Mutating a nanobody against an ArsR family regulator

The surface this nanobody covers runs from the end of a helix, through an acidic loop, across neighbouring strands and onto another helix, mixing charged side chains with nonpolar ones. It belongs to an ArsR family transcriptional regulator from Ligilactobacillus.

Target: METNKITADEARHAQQIFKALSNPARMQLLYALEKGEQNVSLLAEQLQLEQSVVSHQLATLKKIHLVASERVGKQVFYRLDDRHVLTILDSVMEHVKHLE

Starting nanobody: QVQLVESGGALVQPGGSLRLSCAASGFTLRDYDMRWYRQAPGKEREWVAAITAGNGQTTYEDSVKGRFTISRDDARNTVYLQMNSLKPEDTAVYYCAARAAYPDRYRSAADDKWHWGQGTQVTVSS

Co-folded model of the target and the binder:
Amino acid sequence: METNKITADEARHAQQIFKALSNPARMQLLYALEKGEQNVSLLAEQLQLEQSVVSHQLATLKKIHLVASERVGKQVFYRLDDRHVLTILDSVMEHVKHLE
Amino acid sequence: QVQLVESGGALVQPGGSLRLSCAASGFTLRDYDMRWYRQAPGKEREWVAAITAGNGQTTYEDSVKGRFTISRDDARNTVYLQMNSLKPEDTAVYYCAARAAYPDRYRSAADDKWHWGQGTQVTVSS
């Protein structure tokens, strides 16, 4: 057995990404950040979620480097850290549109 | 190359109004997060307001909410800070800052940095 399509490390990292993307609130948060940084309160208002729920989901995304954060005064701003995540989501959403 | 030039700083009386402009070149404002900062003598630079790339959502530091308005004119590639009900504690050099809003796999650390203007002086005094 000379080659595998993916390594064990690649499979682990891919699994982390798919787990992160499998949550509707996290998908919505990633799309909400597509056009620029947002603080937690604006994201919560936009998605009609509790700020604590939004903070928790953003912390999950930050752990695997899909988003980054910056404290600015009393606020924390989030932004995308990896634009490829939206390319992945767009492919899934395009496929969903073709389902009958 | 990214360039930011602030203008409009002046001496005003307490309670007065002033509009700052930040003319941008070398990039399209819709693609950049924009912020205003200020630095009073002997103090650290502090954030004042932000306007998000794309949809233009705005956020303000607590002490300026209701008095300051950040806006942008994409056609003129210019960001504004309208300052009303000015107080002596608003005295500072005001800086405009810009950073590209989305990551790119070709983006280097230099491409992810904040770009700053030279600042414009606002003085609120009787």

Every structure here is modelled, and every effect on binding is predicted from those models, not measured. Numbering is sequential along each chain, without an antibody scheme. Mutated residues are the nanobody's, and the partners they touch are the target's. Each mutant is made from the incumbent, the best design so far, and its mutations are kept only if it takes over.

Problem. Thr52, in CDR2, hydrogen-bonds to the backbone of the target's Glu37. What does arginine in place of Thr52 do?

Solution. It is predicted to be helpful, and this mutant becomes the incumbent. Arg52 lies against Gly36 and Glu37 and bonds to their backbones and that of Ala32, probably helped by its reach and multiple hydrogen-bond donors.

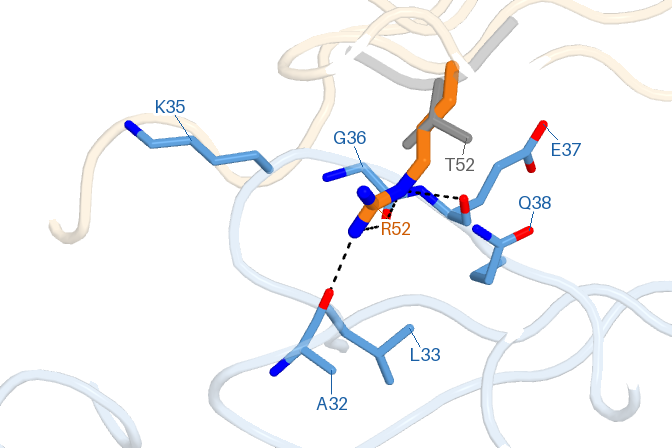
Arginine (orange) in place of Thr52 (gray), with the target's Ala32, Gly36 and Glu37 (blue). Throughout, dashed lines are the polar contacts of just the one model drawn; the text counts only contacts that most of the models share.

Problem. Asp33 and Arg52 both hold Gly36 and Glu37, Asp104 has no steady partner, and Arg107 grazes Arg83. What about threonine in place of Asp33, glutamate of Arg52, serine of Asp104 and tyrosine of Arg107?

Solution. The mutant scores far below the incumbent and cannot be placed reliably. Glutamate may be repelled by Glu37, though no single mutation can be blamed.

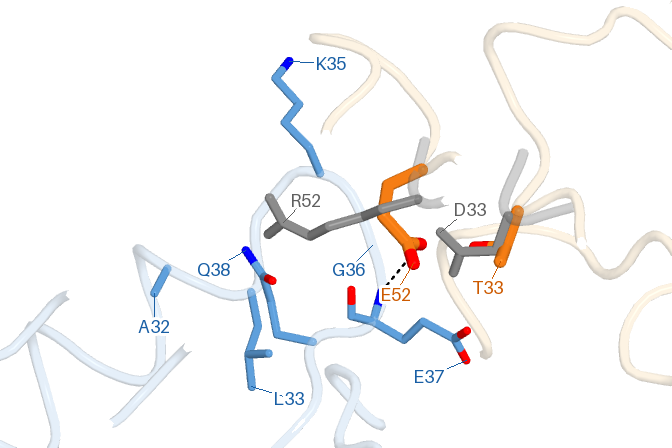
Glutamate in place of Arg52 and threonine of Asp33, by target Gly36 and Glu37.

Problem. Gly54 shares a backbone hydrogen bond with Lys35. How does arginine in place of Gly54 fare?

Solution. The predicted effect is negative. Arg54 rests on Lys35 without that bond, suggesting that this version of the loop benefits from glycine's flexibility.

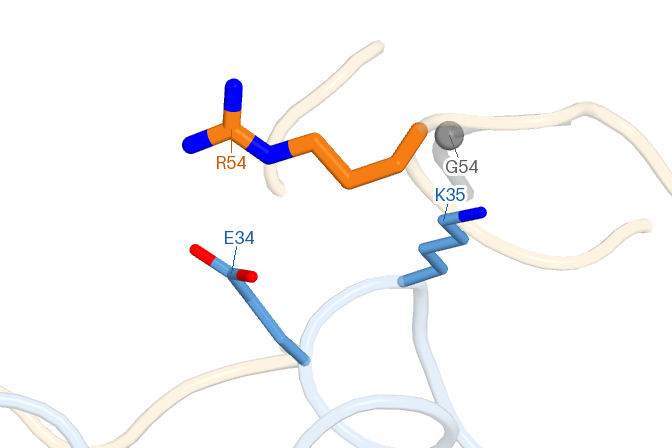
Arginine in place of Gly54, by target Glu34 and Lys35.

Problem. In CDR3, Tyr102 touches Leu80, Arg83 and Leu86 and bonds to target backbone, while Pro103 lacks a steady partner. What follows from serine in place of Tyr102 and asparagine of Pro103?

Solution. The pair is predicted to be harmless, and the incumbent stays. Ser102 bonds to Arg79 and the Leu80 backbone, and Asn103 meets Glu34, perhaps offsetting the lost ring.

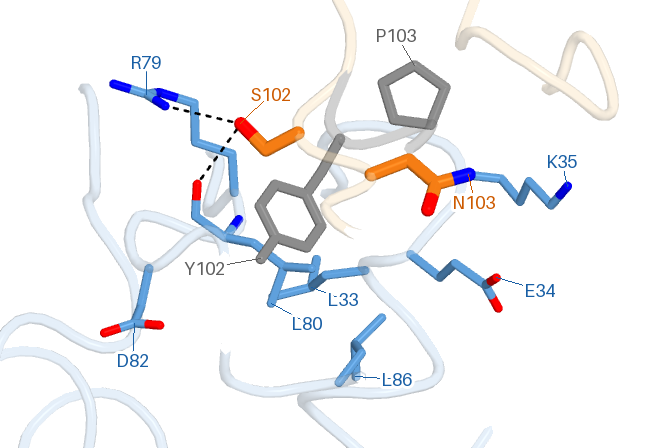
Serine in place of Tyr102 and asparagine of Pro103, by target Glu34, Arg79 and Leu80.

Problem. Asp33 bonds to the Glu37 backbone, and Arg99 forms salt bridges with Glu37 and Glu70. What of threonine in place of Asp33 and histidine of Arg99?

Solution. The predicted effect is strongly negative, with no dependable pose. Histidine, shorter and mostly neutral, probably cannot keep those bridges, but either mutation could be responsible.

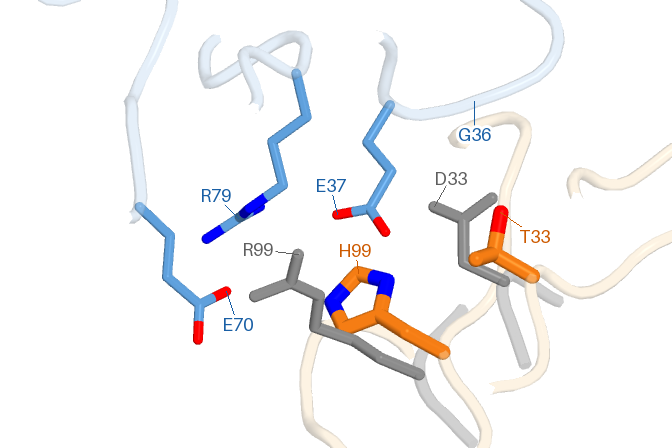
Threonine in place of Asp33 and histidine of Arg99, by target Glu37 and Glu70.

Problem. Tyr102 touches Leu80, Arg83 and Leu86, Arg105 pairs with Glu34 and Asp90, Ser108 is free, and Asp112 pairs with Arg79. What about phenylalanine in place of Tyr102, leucine of Arg105, glycine of Ser108 and lysine of Asp112?

Solution. This scores below the incumbent. Phe102 shifts toward Glu34 and Lys35, Leu105 meets Asp82, and Lys112 pairs with Asp81. The new salt bridge may not repay those lost.

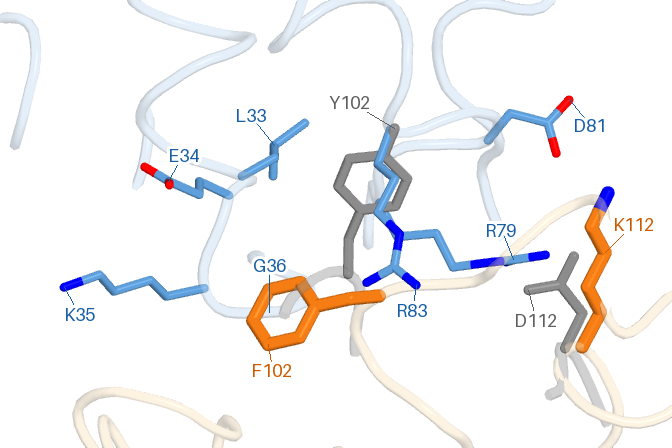
Phenylalanine in place of Tyr102 and lysine of Asp112, by target Glu34, Asp81 and Arg83.

Problem. Arg52 bonds to Ala32, Gly36 and Glu37, Gly54 to Lys35 and Asp112 to Arg79, while Asn55 is free. What comes of asparagine in place of Arg52, arginine of Gly54, glycine of Asn55 and asparagine of Asp112?

Solution. The mutant scores above the incumbent and replaces it. Asn52 keeps the Glu37 backbone bond, Asn112 bonds to Arg79, and the nanobody's Ala53 and Arg54 both bond backbone to backbone with Lys35. Arg54 alone was unfavorable, so Gly55 may restore the flexibility it removes.

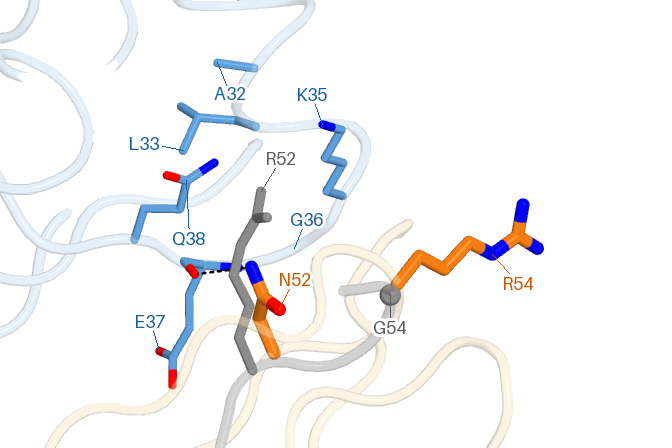
Asparagine in place of Arg52 and arginine of Gly54, by target Lys35 and Glu37.

Problem. Asp33 holds Glu37, Arg99 bridges Glu37 and Glu70, Asp104 now pairs with Arg83, and Asp111 brushes Arg79. What about glycine in place of Asp33, tyrosine of Arg99, asparagine of Asp104 and leucine of Asp111?

Solution. Together they are predicted to be very harmful, and the pose is uncertain. Removing several charge pairs at once is a plausible cause.

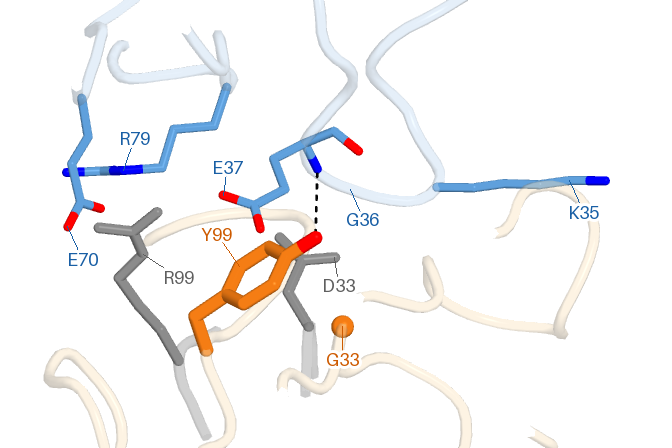
Tyrosine in place of Arg99 and glycine of Asp33, by target Glu37 and Glu70.

Problem. Asp33 sits near the like charge of Glu37, and Ala53 bonds to the Lys35 backbone. What happens with lysine in place of Asp33 and tyrosine of Ala53?

Solution. The mutant scores far lower, with no trustworthy complex. Any attraction between lysine and Glu37 may be outweighed by crowding from either larger residue.

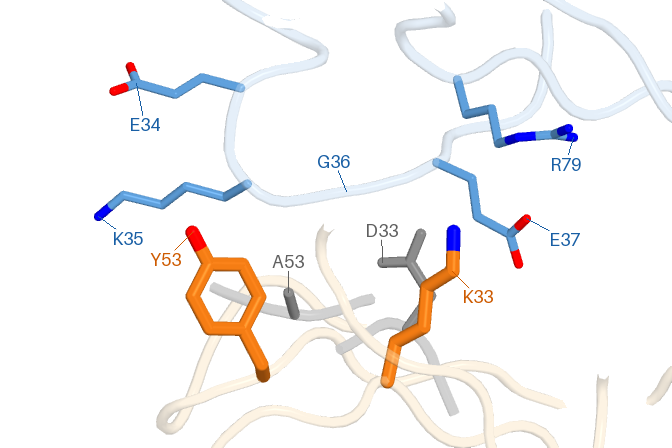
Lysine in place of Asp33 and tyrosine of Ala53, by target Lys35 and Glu37.

Problem. Asn52 hydrogen-bonds to Glu37, Gln57 to Gln38, Tyr102 to Glu34 and Asn112 to Arg79. What about methionine in place of Asn52, valine of Gln57, histidine of Tyr102 and aspartate of Asn112?

Solution. A large negative effect is predicted. Asp112 pairs with Arg79, but Met52 merely leans on the loop, Val57 hardly reaches Gln38, and His102 keeps only Arg83. The missing hydrogen bonds probably contribute.

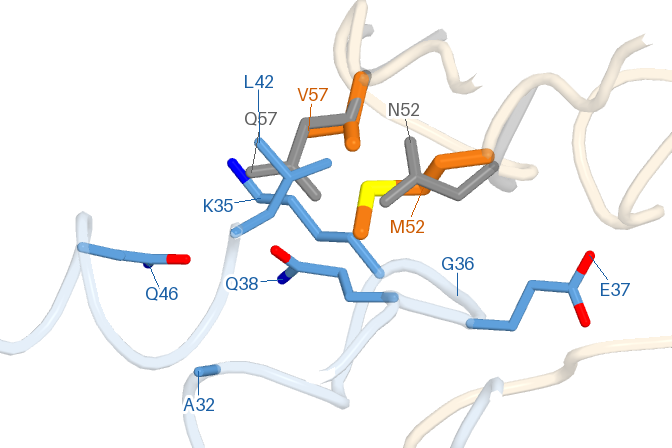
Methionine in place of Asn52 and valine of Gln57, by target Glu37, Gln38 and Leu42.

Problem. Asn52 nestles against Gly36 and bonds to the Glu37 backbone. What does tyrosine in place of Asn52 do alone?

Solution. It is predicted to be very harmful. Tyr52 touches Gln38 instead, and the nanobody's Arg54 loses Lys35. Since long, flexible arginine fitted here, the rigid ring seems a likelier culprit than size alone.

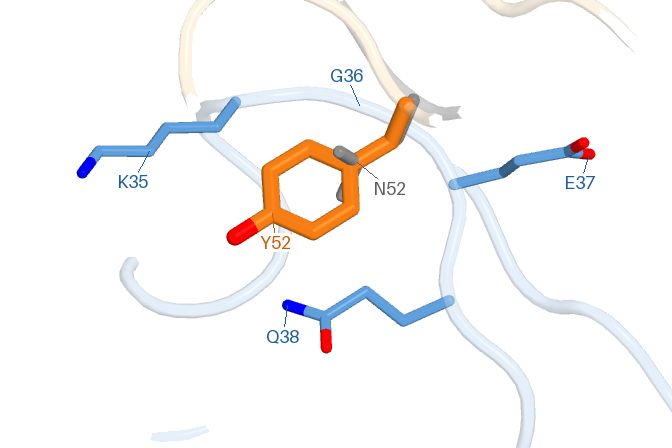
Tyrosine in place of Asn52, by target Gly36, Glu37 and Gln38.

Problem. Arg54 rests on Lys35 and bonds to its backbone. What about lysine in place of Arg54?

Solution. The predicted effect is neutral, so arginine stays. Both contacts survive, suggesting that neither needs arginine's particular tip.

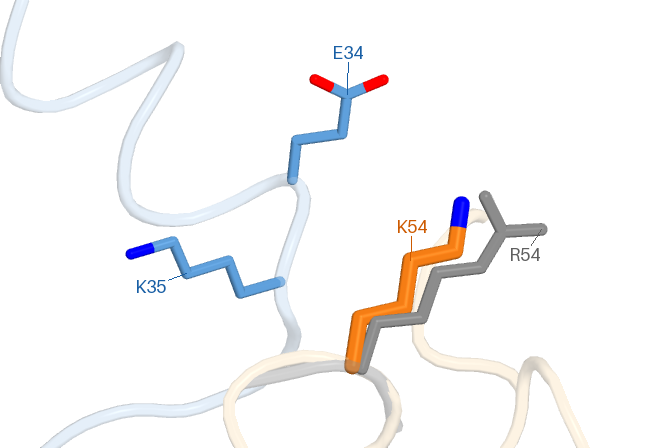
Lysine in place of Arg54, by target Glu34 and Lys35.

Problem. Asp33 and Asn52 hold Glu37, Gly55 skims Lys35, and Asn112 bonds to Arg79. What results from tyrosine in place of Asp33, lysine of Asn52, arginine of Gly55 and glutamine of Asn112?

Solution. This scores far below the incumbent, and no clear pose emerges. Every replacement is larger, so crowding is possible, but there are no contacts to confirm it.

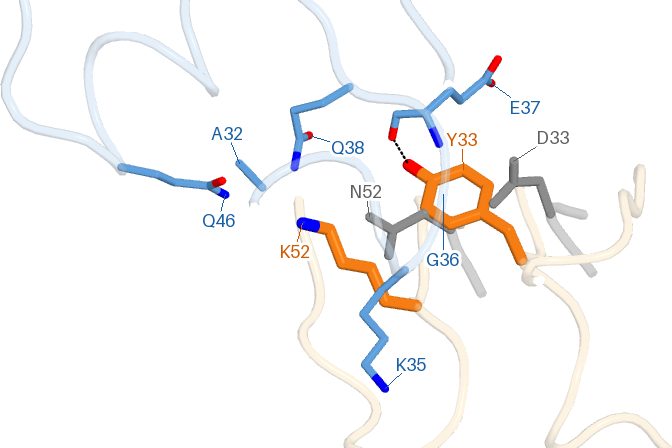
Tyrosine in place of Asp33 and lysine of Asn52, by target Gly36 and Glu37.

Problem. Gln57 bonds to Gln38, while Leu29, Arg107 and Ser108 lack steady partners. What about phenylalanine in place of Leu29, tyrosine of Gln57, leucine of Arg107 and glycine of Ser108?

Solution. The mutant scores about level, leaving the incumbent standing. Tyr57 covers Gln38 and Leu42 and bonds to Gln46, a gain perhaps cancelled as CDR3 loses hydrogen bonds to the target's Asp82 and Arg83.

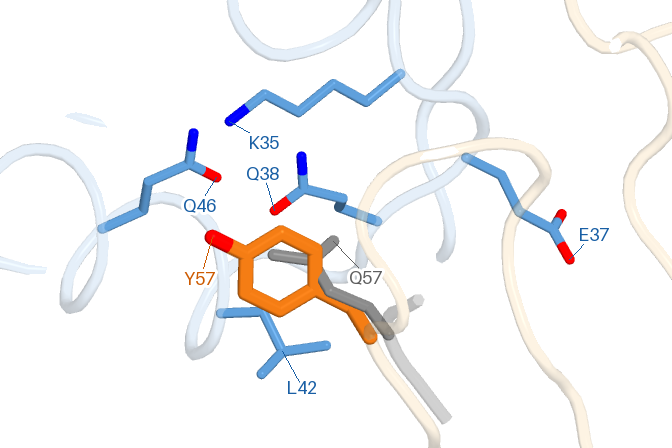
Tyrosine in place of Gln57, by target Gln38, Leu42 and Gln46.

Problem. Asp104 forms a salt bridge with Arg83 near Asp82, and Asn112 bonds to Arg79. What of serine in place of Asp104 and aspartate of Asn112?

Solution. They are predicted to be harmless but are not kept. Both new residues only graze their partners, so these polar contacts appear dispensable.

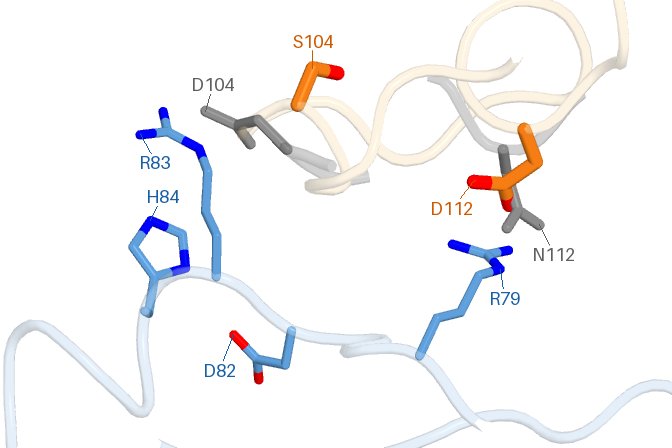
Serine in place of Asp104 and aspartate of Asn112, by target Arg79 and Arg83.

Problem. Asp33 touches Gly36 and bonds to the Glu37 backbone, and Tyr106 lies on Asp82. How do threonine in place of Asp33 and glycine of Tyr106 fare?

Solution. The predicted effect is strongly negative. Thr33 touches Glu37 without the bond, Gly106 scarcely reaches His84, and the nanobody's Arg54 loses Lys35. The grip on the loop seems to loosen, though either mutation could be the cause.

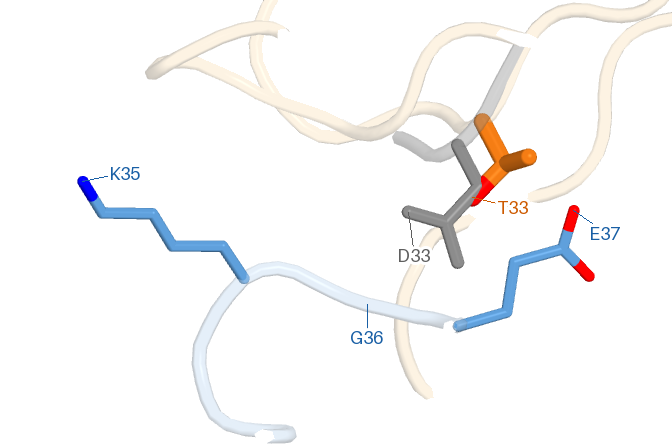
Threonine in place of Asp33, by target Lys35, Gly36 and Glu37.

Problem. Gln57 bonds to Gln38, and Tyr102 touches Arg83 and bonds to the Glu34 backbone. What about phenylalanine in place of Gln57 and isoleucine of Tyr102?

Solution. The predicted effect is positive, giving a new incumbent. Phe57 spreads over Glu37, Gln38, Asn39, Leu42 and Phe77, while Ile102 fits against Glu34, Leu80 and Arg83. Burying nonpolar surface probably outweighs the lost hydrogen bonds, though neither mutation is tested alone.

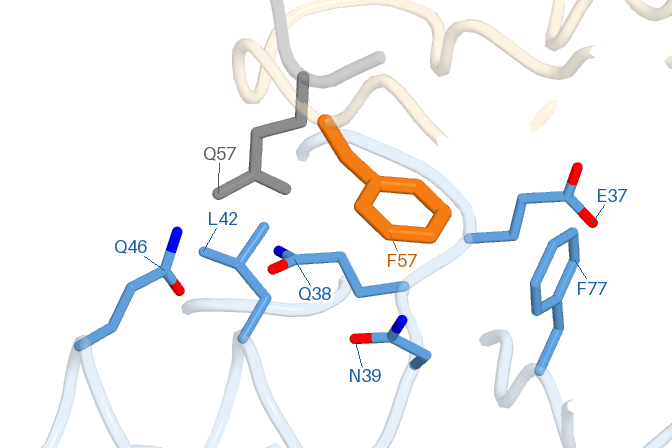
Phenylalanine in place of Gln57, by target Gln38, Leu42 and Phe77.

Problem. Asp33 holds Glu37, Gly55 now bonds to the Lys35 backbone, Ile102 touches Glu34, Leu80 and Arg83, and Trp114 brushes Glu37 and Glu70. What follows from tyrosine in place of Asp33, aspartate of Gly55, tyrosine of Ile102 and lysine of Trp114?

Solution. The set is predicted to be very harmful, with no reliable placement. Earlier incumbents carry Tyr102, so suspicion falls on the other mutations.

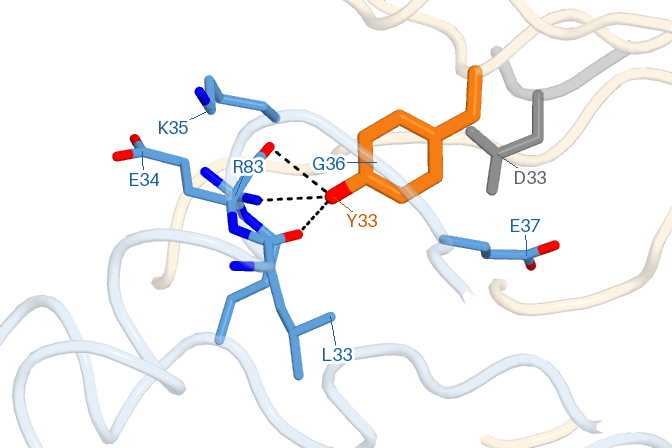
Tyrosine in place of Asp33, by target Gly36 and Glu37.

The best design overall scores far above the start and carries Asn52, Arg54, Gly55, Phe57, Ile102 and Asn112. Its interface is modelled with confidence.

Final nanobody: QVQLVESGGALVQPGGSLRLSCAASGFTLRDYDMRWYRQAPGKEREWVAAINARGGFTTYEDSVKGRFTISRDDARNTVYLQMNSLKPEDTAVYYCAARAAIPDRYRSAADNKWHWGQGTQVTVSS

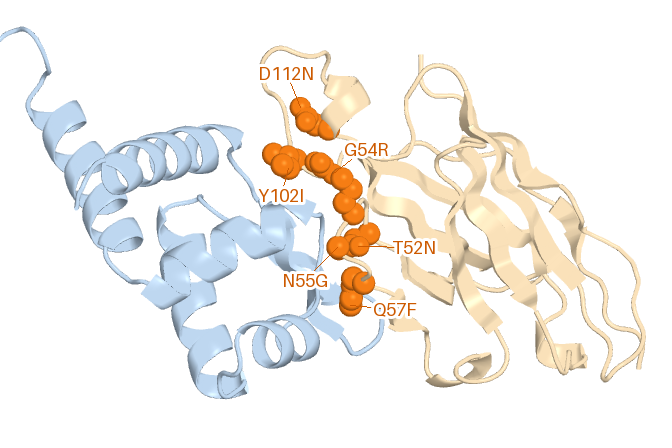
The final complex, with the target pale blue, the nanobody pale orange and side chains that differ from the start as orange spheres.

What, then, does this target want? The predictions favor a close, hydrogen-bonded fit to its backbone from Lys35 to Glu37. On the binder, that means a donor such as asparagine or arginine at 52, probably a glycine at 54 or 55, and Asp33. Despite a like charge nearby, every mutant lacking that aspartate scores far lower, although it is never changed alone.

The favored designs also keep the binder's Arg35 and Arg99 against the target's Glu37 and Glu70. The best adds nonpolar side chains, with phenylalanine at 57 over the target's Leu42 and Phe77 and isoleucine at 102 beside its Leu80. Binder positions 104 and 112 look more forgiving, and lysine serves about as well as arginine at 54. The predictions argue against tyrosine at 52 and against combinations that remove Asp33 or Arg99 or give up the bonds to the target's loop backbone.